Design review of a minibinder against limonene-1,2-epoxide hydrolase

The target was limonene-1,2-epoxide hydrolase, a bacterial enzyme that opens an epoxide ring with water.

Target sequence: MSNSDVITAFCEAWAERDLDKIMDFFTDDAVYHNIPVDPASVGKEEIRAVIESFTAAPQSIEFKVHHQAESSDGVVMNERTDVFRIGDGAIQLRVMGTFELTDGKISAWRDYFDMQQYMNQLPQQGQSS

Starting binder, 68 residues: SPMSPEELEEDRRERIRDAILISAYPYLLLPEEEAVELLKEVFERNGFEVTDEALREFIRSLREIKSQ

The predicted pose of the binder on its target:
Amino acid sequence: MSNSDVITAFCEAWAERDLDKIMDFFTDDAVYHNIPVDPASVGKEEIRAVIESFTAAPQSIEFKVHHQAESSDGVVMNERTDVFRIGDGAIQLRVMGTFELTDGKISAWRDYFDMQQYMNQLPQQGQSS
Amino acid sequence: SPMSPEELEEDRRERIRDAILISAYPYLLLPEEEAVELLKEVFERNGFEVTDEALREFIRSLREIKSQ
């Protein structure tokens, strides 16, 4: 199974919203960083807390991969739209992701996205339905 | 200079709490009381006790940040 195939399966696993399955893709000492938001999450315990927080509210999650490539040294990069459907609304985040793998597991994951685009999808103070 | 085992555990717990809070923006798409209920469950599963009022204040603060 190529590193690219592992990342395809990782992105698909989010649709099940199964935290244990998602966490099985990581090395014990993995680093996960949403680049616009410091600090990075280091190790499975911190990563689990972040992913649990992301998966608790949505009724559906889809990582729509548009393009994916693998470098000669095994780094996987993809362009995605990550869709989180929550209540009557949704967040659609345009992302470039970089994935470093060790022995077929994610050892580093960096997502690059426009923080303003993300914030603009959230309701404002006093906004109703 | 190296942290004791107790200090290391406290630091780990603080980083976990902060990771949950940083990830909470999507909860703004829910009615406030539903958001409070779900976020409380996430905190409790991670070993933290939080009050509904503290979570309401936090969620309201996130809405104010968006207006910036």

The site ran from a target helix carrying acidic E45 and E46, then A49, E52, S53 and F54, to a hydrophobic area around I86, I91, Y118, M119, L122 and P123. The binder met it mainly through its first helix, with further contacts from the second and third. Every structure and binding outcome here was computed, and nothing was measured. Each variant was built on the reference, meaning the best design up to that point, and compared with it.

With I16L in place, predicted binding was about the same as for the reference. In the binder's first helix, isoleucine had rested against the target's E45 and E46, whereas leucine reached only E45. The exact branching of this side chain seemed to matter little, and I16 was retained.

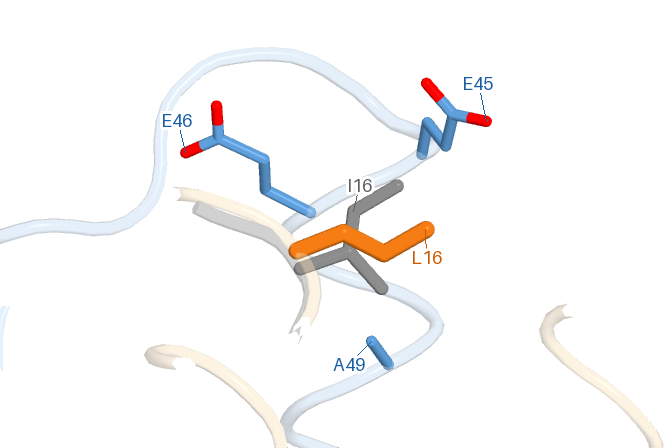
I16L near target E45, E46 and A49, with the old side chain gray, the new one orange and target residues blue. Each close-up shows one of several predicted models, with close polar atoms joined by dashes; the text counts only contacts that most of the models share.

With Y27F in place, the target was predicted to be engaged better than by the reference. The tyrosine, also in the first helix, had hydrogen-bonded to the backbone of target S53 and lain against A57. Phenylalanine gave up that bond but covered both A56 and A57, suggesting that these small nonpolar residues suited a plain aromatic ring. This variant became the reference.

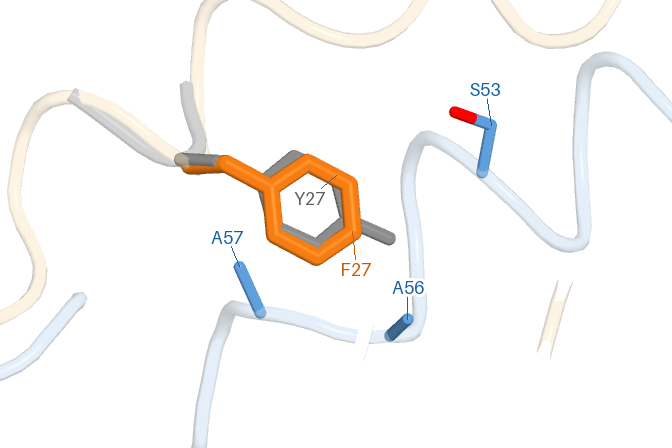
Y27F beside target S53, A56 and A57.

The thing to know about L38H is that it greatly weakened the modelled interaction. This second-helix leucine had only grazed target A56 and A57, and histidine added a hydrogen bond to the A56 backbone. The contacts did not explain the loss, although a polar ring may have disturbed the binder's own packing. L38 stayed.

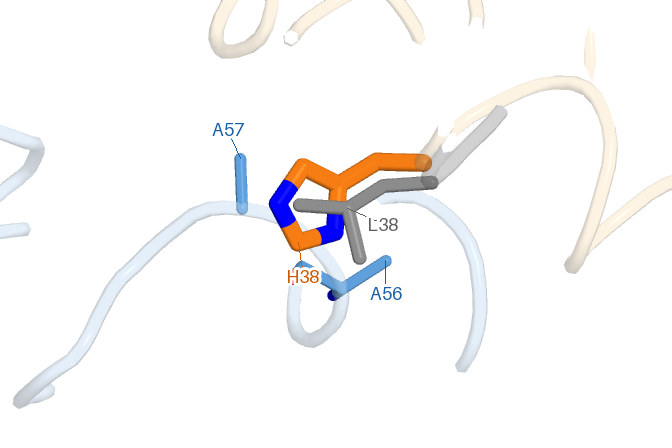
L38H beside target A56 and A57.

R15K, L29Y, V42A and I65L together left the design a much weaker binder in the prediction. On the binder, R15 had formed a salt bridge with target E46, L29 had nestled against I86, A90 and I91, V42 had met E52, and I65 had skimmed M119. The variant had no reliable bound arrangement, so its new contacts could not be read or any one replacement blamed. It was discarded.

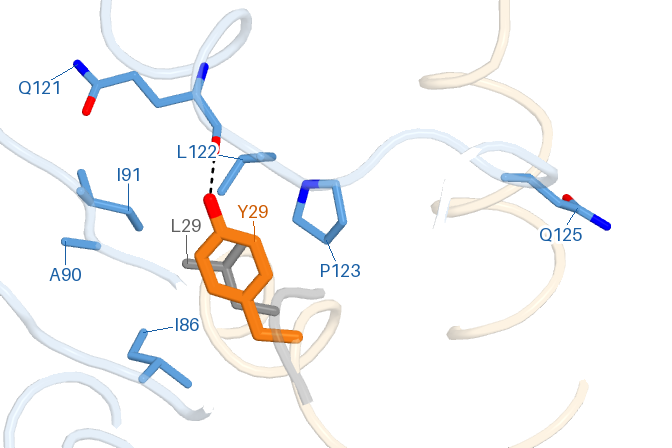
L29Y among target I86, A90, I91, L122 and P123.

Once S23G and P26L were introduced in the first helix, the predicted interaction strengthened. Glycine lost serine's contacts with target V50 and F54 but kept the backbone hydrogen bond to S53, while binder I22 picked up V50 and F54. Proline had touched target F54 and I91; leucine extended to F84, I86 and Y118 as well. Fuller filling of this hydrophobic pocket was a plausible cause, though the replacements were not separated. Both entered the reference.

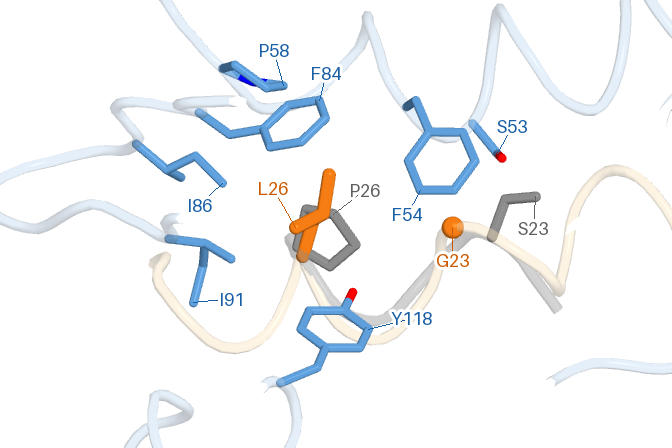
S23G and P26L near target S53, F54, F84, I86, I91 and Y118.

When A19L and K66R were introduced, computed binding declined. Binder A19, in the first helix, had sat against target A49. Leucine instead met P39, S41, E46 and V50, and binder I22 lost V50, possibly through crowding. In the third helix, arginine preserved lysine's contacts with target M119 and L122, including the hydrogen bond to the M119 backbone, and added Q124. Neither replacement was kept.

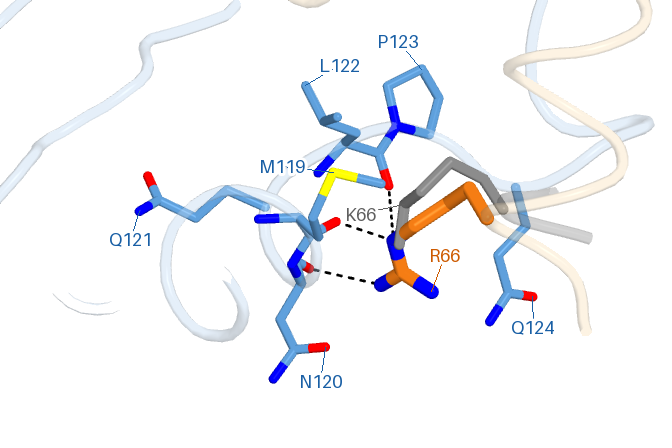
K66R beside the target stretch from M119 to Q124.

With R12Y, G23I, Y25L and V42H in place, predicted binding was far weaker than for the reference. The replacements removed the charge that paired with target E45, put bulk where the binder's backbone approached S53, took away the ring lying on M115, Y118, M119 and L122, and changed the residue facing E52. Any of these could have hurt, and the model offered no dependable placement from which to judge. The reference stood.

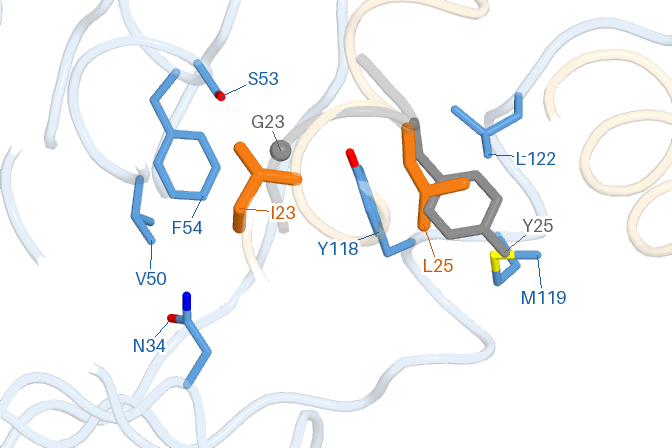
G23I and Y25L near target V50, S53, F54, Y118, M119 and L122.

With R15S and Y25L in place, the target was engaged less well in the model. Serine still touched target E46 but lost arginine's salt bridge to it and the hydrogen bond to the A40 backbone. Leucine kept target Y118 and L122 but let go of M115 and M119. Lost charge pairing and thinner hydrophobic cover were both reasonable explanations, and the pair was dropped.

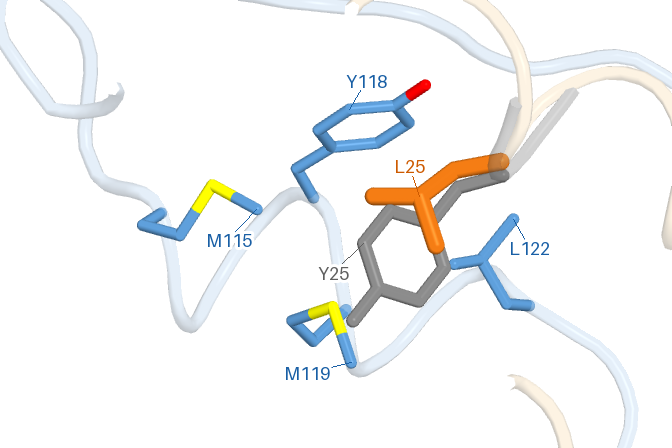
Y25L against target M115, Y118, M119 and L122.

The combination of I16V, Y25L, L26S and L28A weakened the predicted interaction. All made first-helix side chains smaller. V16 kept only target E45 and L25 only Y118, while A28 still met P123. S26 exchanged leucine's packing in the pocket around target F54 and I91 for a backbone hydrogen bond to Y118. The combined loss of nonpolar surface probably outweighed that bond, and none was carried forward.

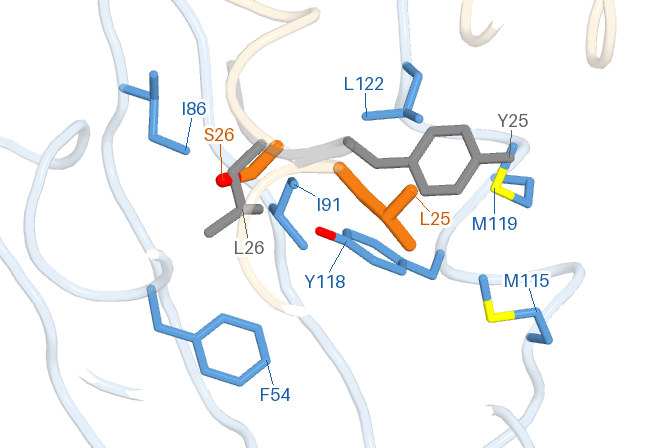
L26S and Y25L near target F54, I86, I91, Y118, M119 and L122.

L28V and K66R left the design an about equally good binder, as computed. Valine touched target P123 as leucine had. Arginine held the hydrogen bond to the M119 backbone but packed against Q124 in place of M119 and L122. Its tolerance here hinted that A19L had caused the earlier decline shared with K66R. The reference was unchanged.

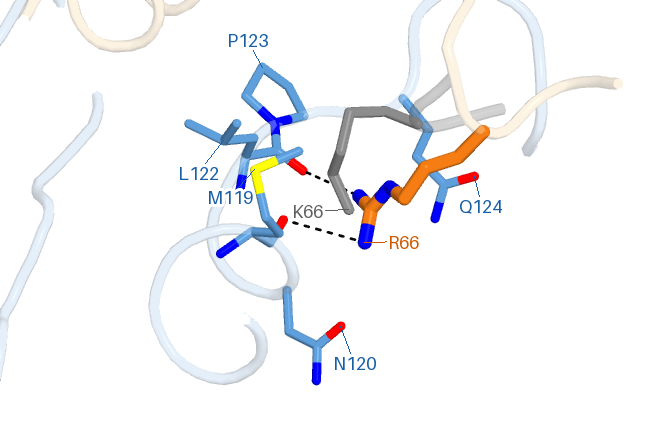
K66R near target M119, L122, P123 and Q124.

Once N46Y was introduced, the modelled interaction persisted essentially unaltered. The binder's second-helix asparagine had hydrogen-bonded to target E52. Tyrosine did so too, added a bond to the R48 backbone and lay along R48, A49 and E52. The wider contact brought no clear advantage, and the replacement was not adopted on its own.

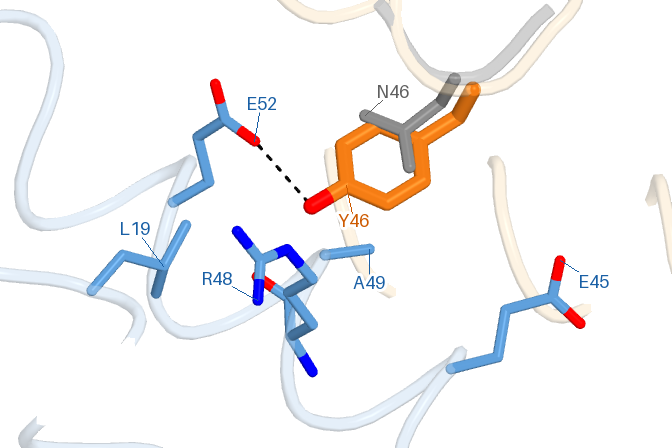
N46Y beside target E45, R48, A49 and E52.

When L26V, L28S, L30M and K66R were introduced, predicted binding declined sharply. The shorter V26 kept target F54, F84 and I91 but no longer reached I86 or Y118. S28 shifted from P123 to L122, M30 in the following loop kept I86 but lost A57, and R66 only brushed Q116 and Q124. Binder A19 and I22 also lost contacts, suggesting a loosened first helix without singling out a cause. The set was dropped.

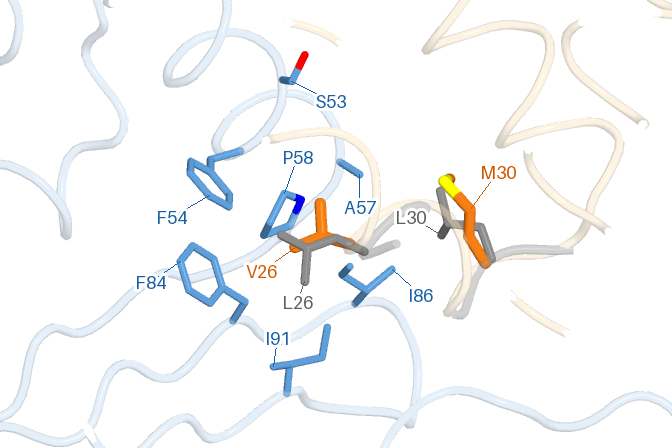
L26V and L30M near target F54, A57, F84, I86 and I91.

With L28Y in place, binding was predicted to be far weaker than for the reference. Leucine had rested on target P123, which tyrosine scarcely reached. Binder G23 also lost its hydrogen bond to S53, Y25 lost L122, and L26 lost I91. Since valine had been tolerated here, the large ring probably fitted poorly beside the target loop and unseated its neighbors. L28 remained.

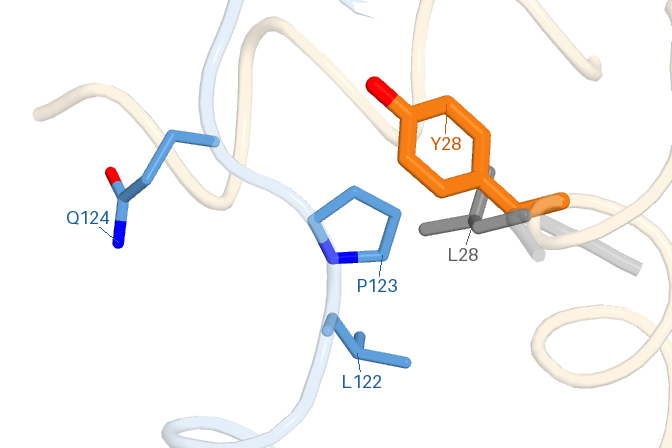
L28Y beside target L122, P123 and Q124.

With I16R, L29K, L30S and I65E in place, the modelled binder engaged the target far worse. R16 formed a salt bridge with target E45, but binder R12 lost its own. K29 hydrogen-bonded to the Q121 backbone while bringing a charge against hydrophobic I86, I91 and L122. S30 largely withdrew from A57 and I86, and E65 made no lasting contact where isoleucine had grazed M119. Polar groups on the nonpolar patch were a likely cost, and the variant was set aside.

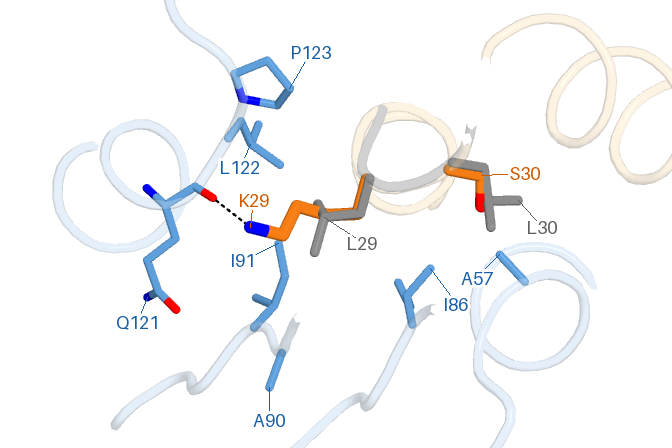
L29K and L30S near target A57, I86, I91, Q121 and L122.

Together, G23Y and F27Y greatly weakened the computed interaction. Y23 hydrogen-bonded to target N34 and packed against V50 and F54, but glycine's backbone bond to S53 disappeared, as did binder contacts from A19 to A49 and from I22 to V50. Y27 regained its bond to the S53 backbone and lost A56. This reversed an earlier gain, and bulk at position 23 may also have pried the helices apart. Neither was kept.

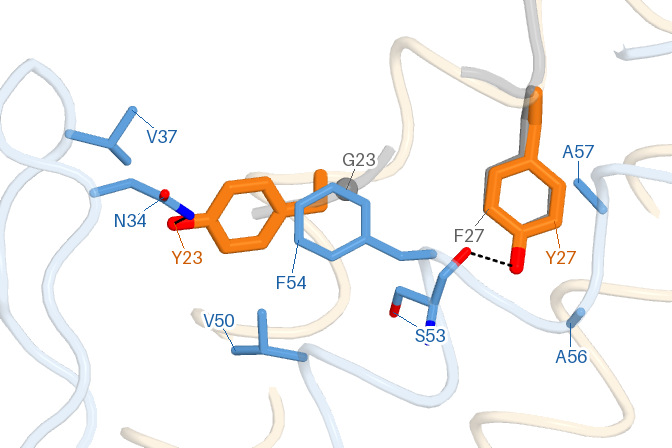
G23Y and F27Y near target N34, V50, S53, F54, A56 and A57.

K66Y left the design about as good a binder in the prediction. Tyrosine lay against target M119 and L122 as lysine had, without the hydrogen bond to the M119 backbone. Neither that bond nor the positive charge appeared essential. The reference stayed as it was.

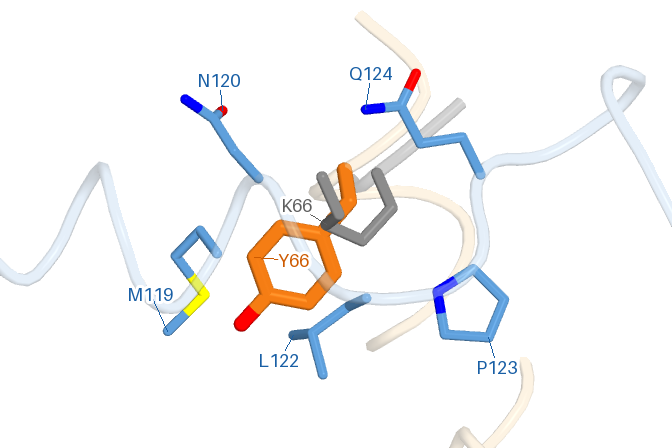
K66Y beside target M119, N120, L122, P123 and Q124.

Once S4T, R45D, N46Y and K66A were introduced, the predicted interaction strengthened. Binder position 4, in a loop, made no persistent target contact before or after. In the second helix, D45 replaced arginine's salt bridge to target E52 with a nearby like charge, ordinarily a penalty. Binder Y46 lay along target E45, R48 and A49, hydrogen-bonding to E52 and to the R48 and A49 backbones. A66 kept only L122. Because N46Y alone had been neutral, the gain could not be assigned to it, and the contacts did not fully explain the result. All four replacements were kept.

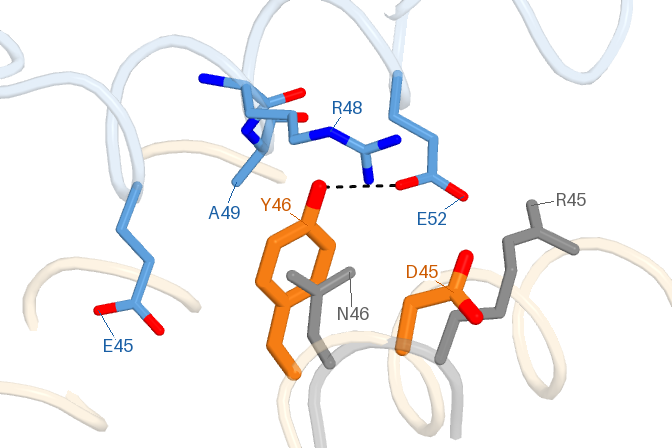
R45D and N46Y facing target E45, R48, A49 and E52.

That variant was the best overall. It carried S4T, S23G, P26L, Y27F, R45D, N46Y and K66A, had a confidently modelled interface, and was predicted to bind far better than the starting design.

Final binder: SPMTPEELEEDRRERIRDAILIGAYLFLLLPEEEAVELLKEVFEDYGFEVTDEALREFIRSLREIASQ

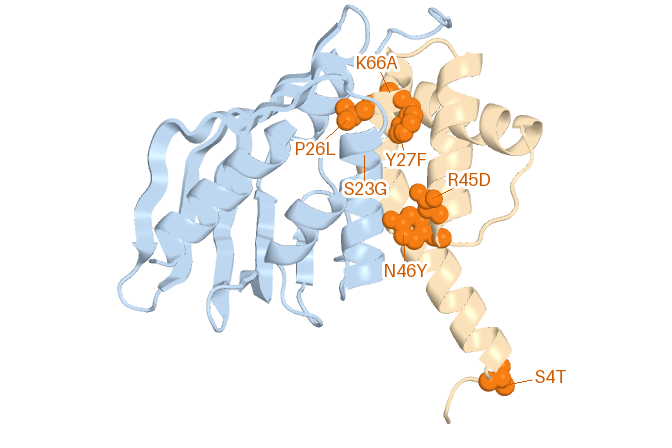
The final complex, with the target pale blue, the binder pale orange and side chains that differ from the start as orange spheres.

The predictions favored a binder whose first helix carried the interface on a well-fitted hydrophobic face. That meant leucine at binder position 26 in the pocket around target F54, F84, I86, I91 and Y118, and phenylalanine at 27 over A56 and A57. Binder Y25 covered target Y118, M119 and L122, a modest aliphatic residue at 28 met P123, and leucines at 29 and 30 lay against I86. Small residues at binder 19 and 23 appeared to let the helix sit close, while R12 and R15 paired with target E45 and E46. Much of this rested on combined replacements, so the individual preferences remained inferences.

Binder position 66 was permissive, position 16 accepted leucine, and tyrosine at 46 suited the target helix near R48 and E52 without helping alone. The clearest things to avoid were tyrosine at binder 28 and histidine at 38. Less directly, the predictions disfavored bulk at 19 and 23, smaller residues at 25 and 26, and polar ones at 29 and 30. They generally favored preserving close nonpolar packing over adding a hydrogen bond at its expense.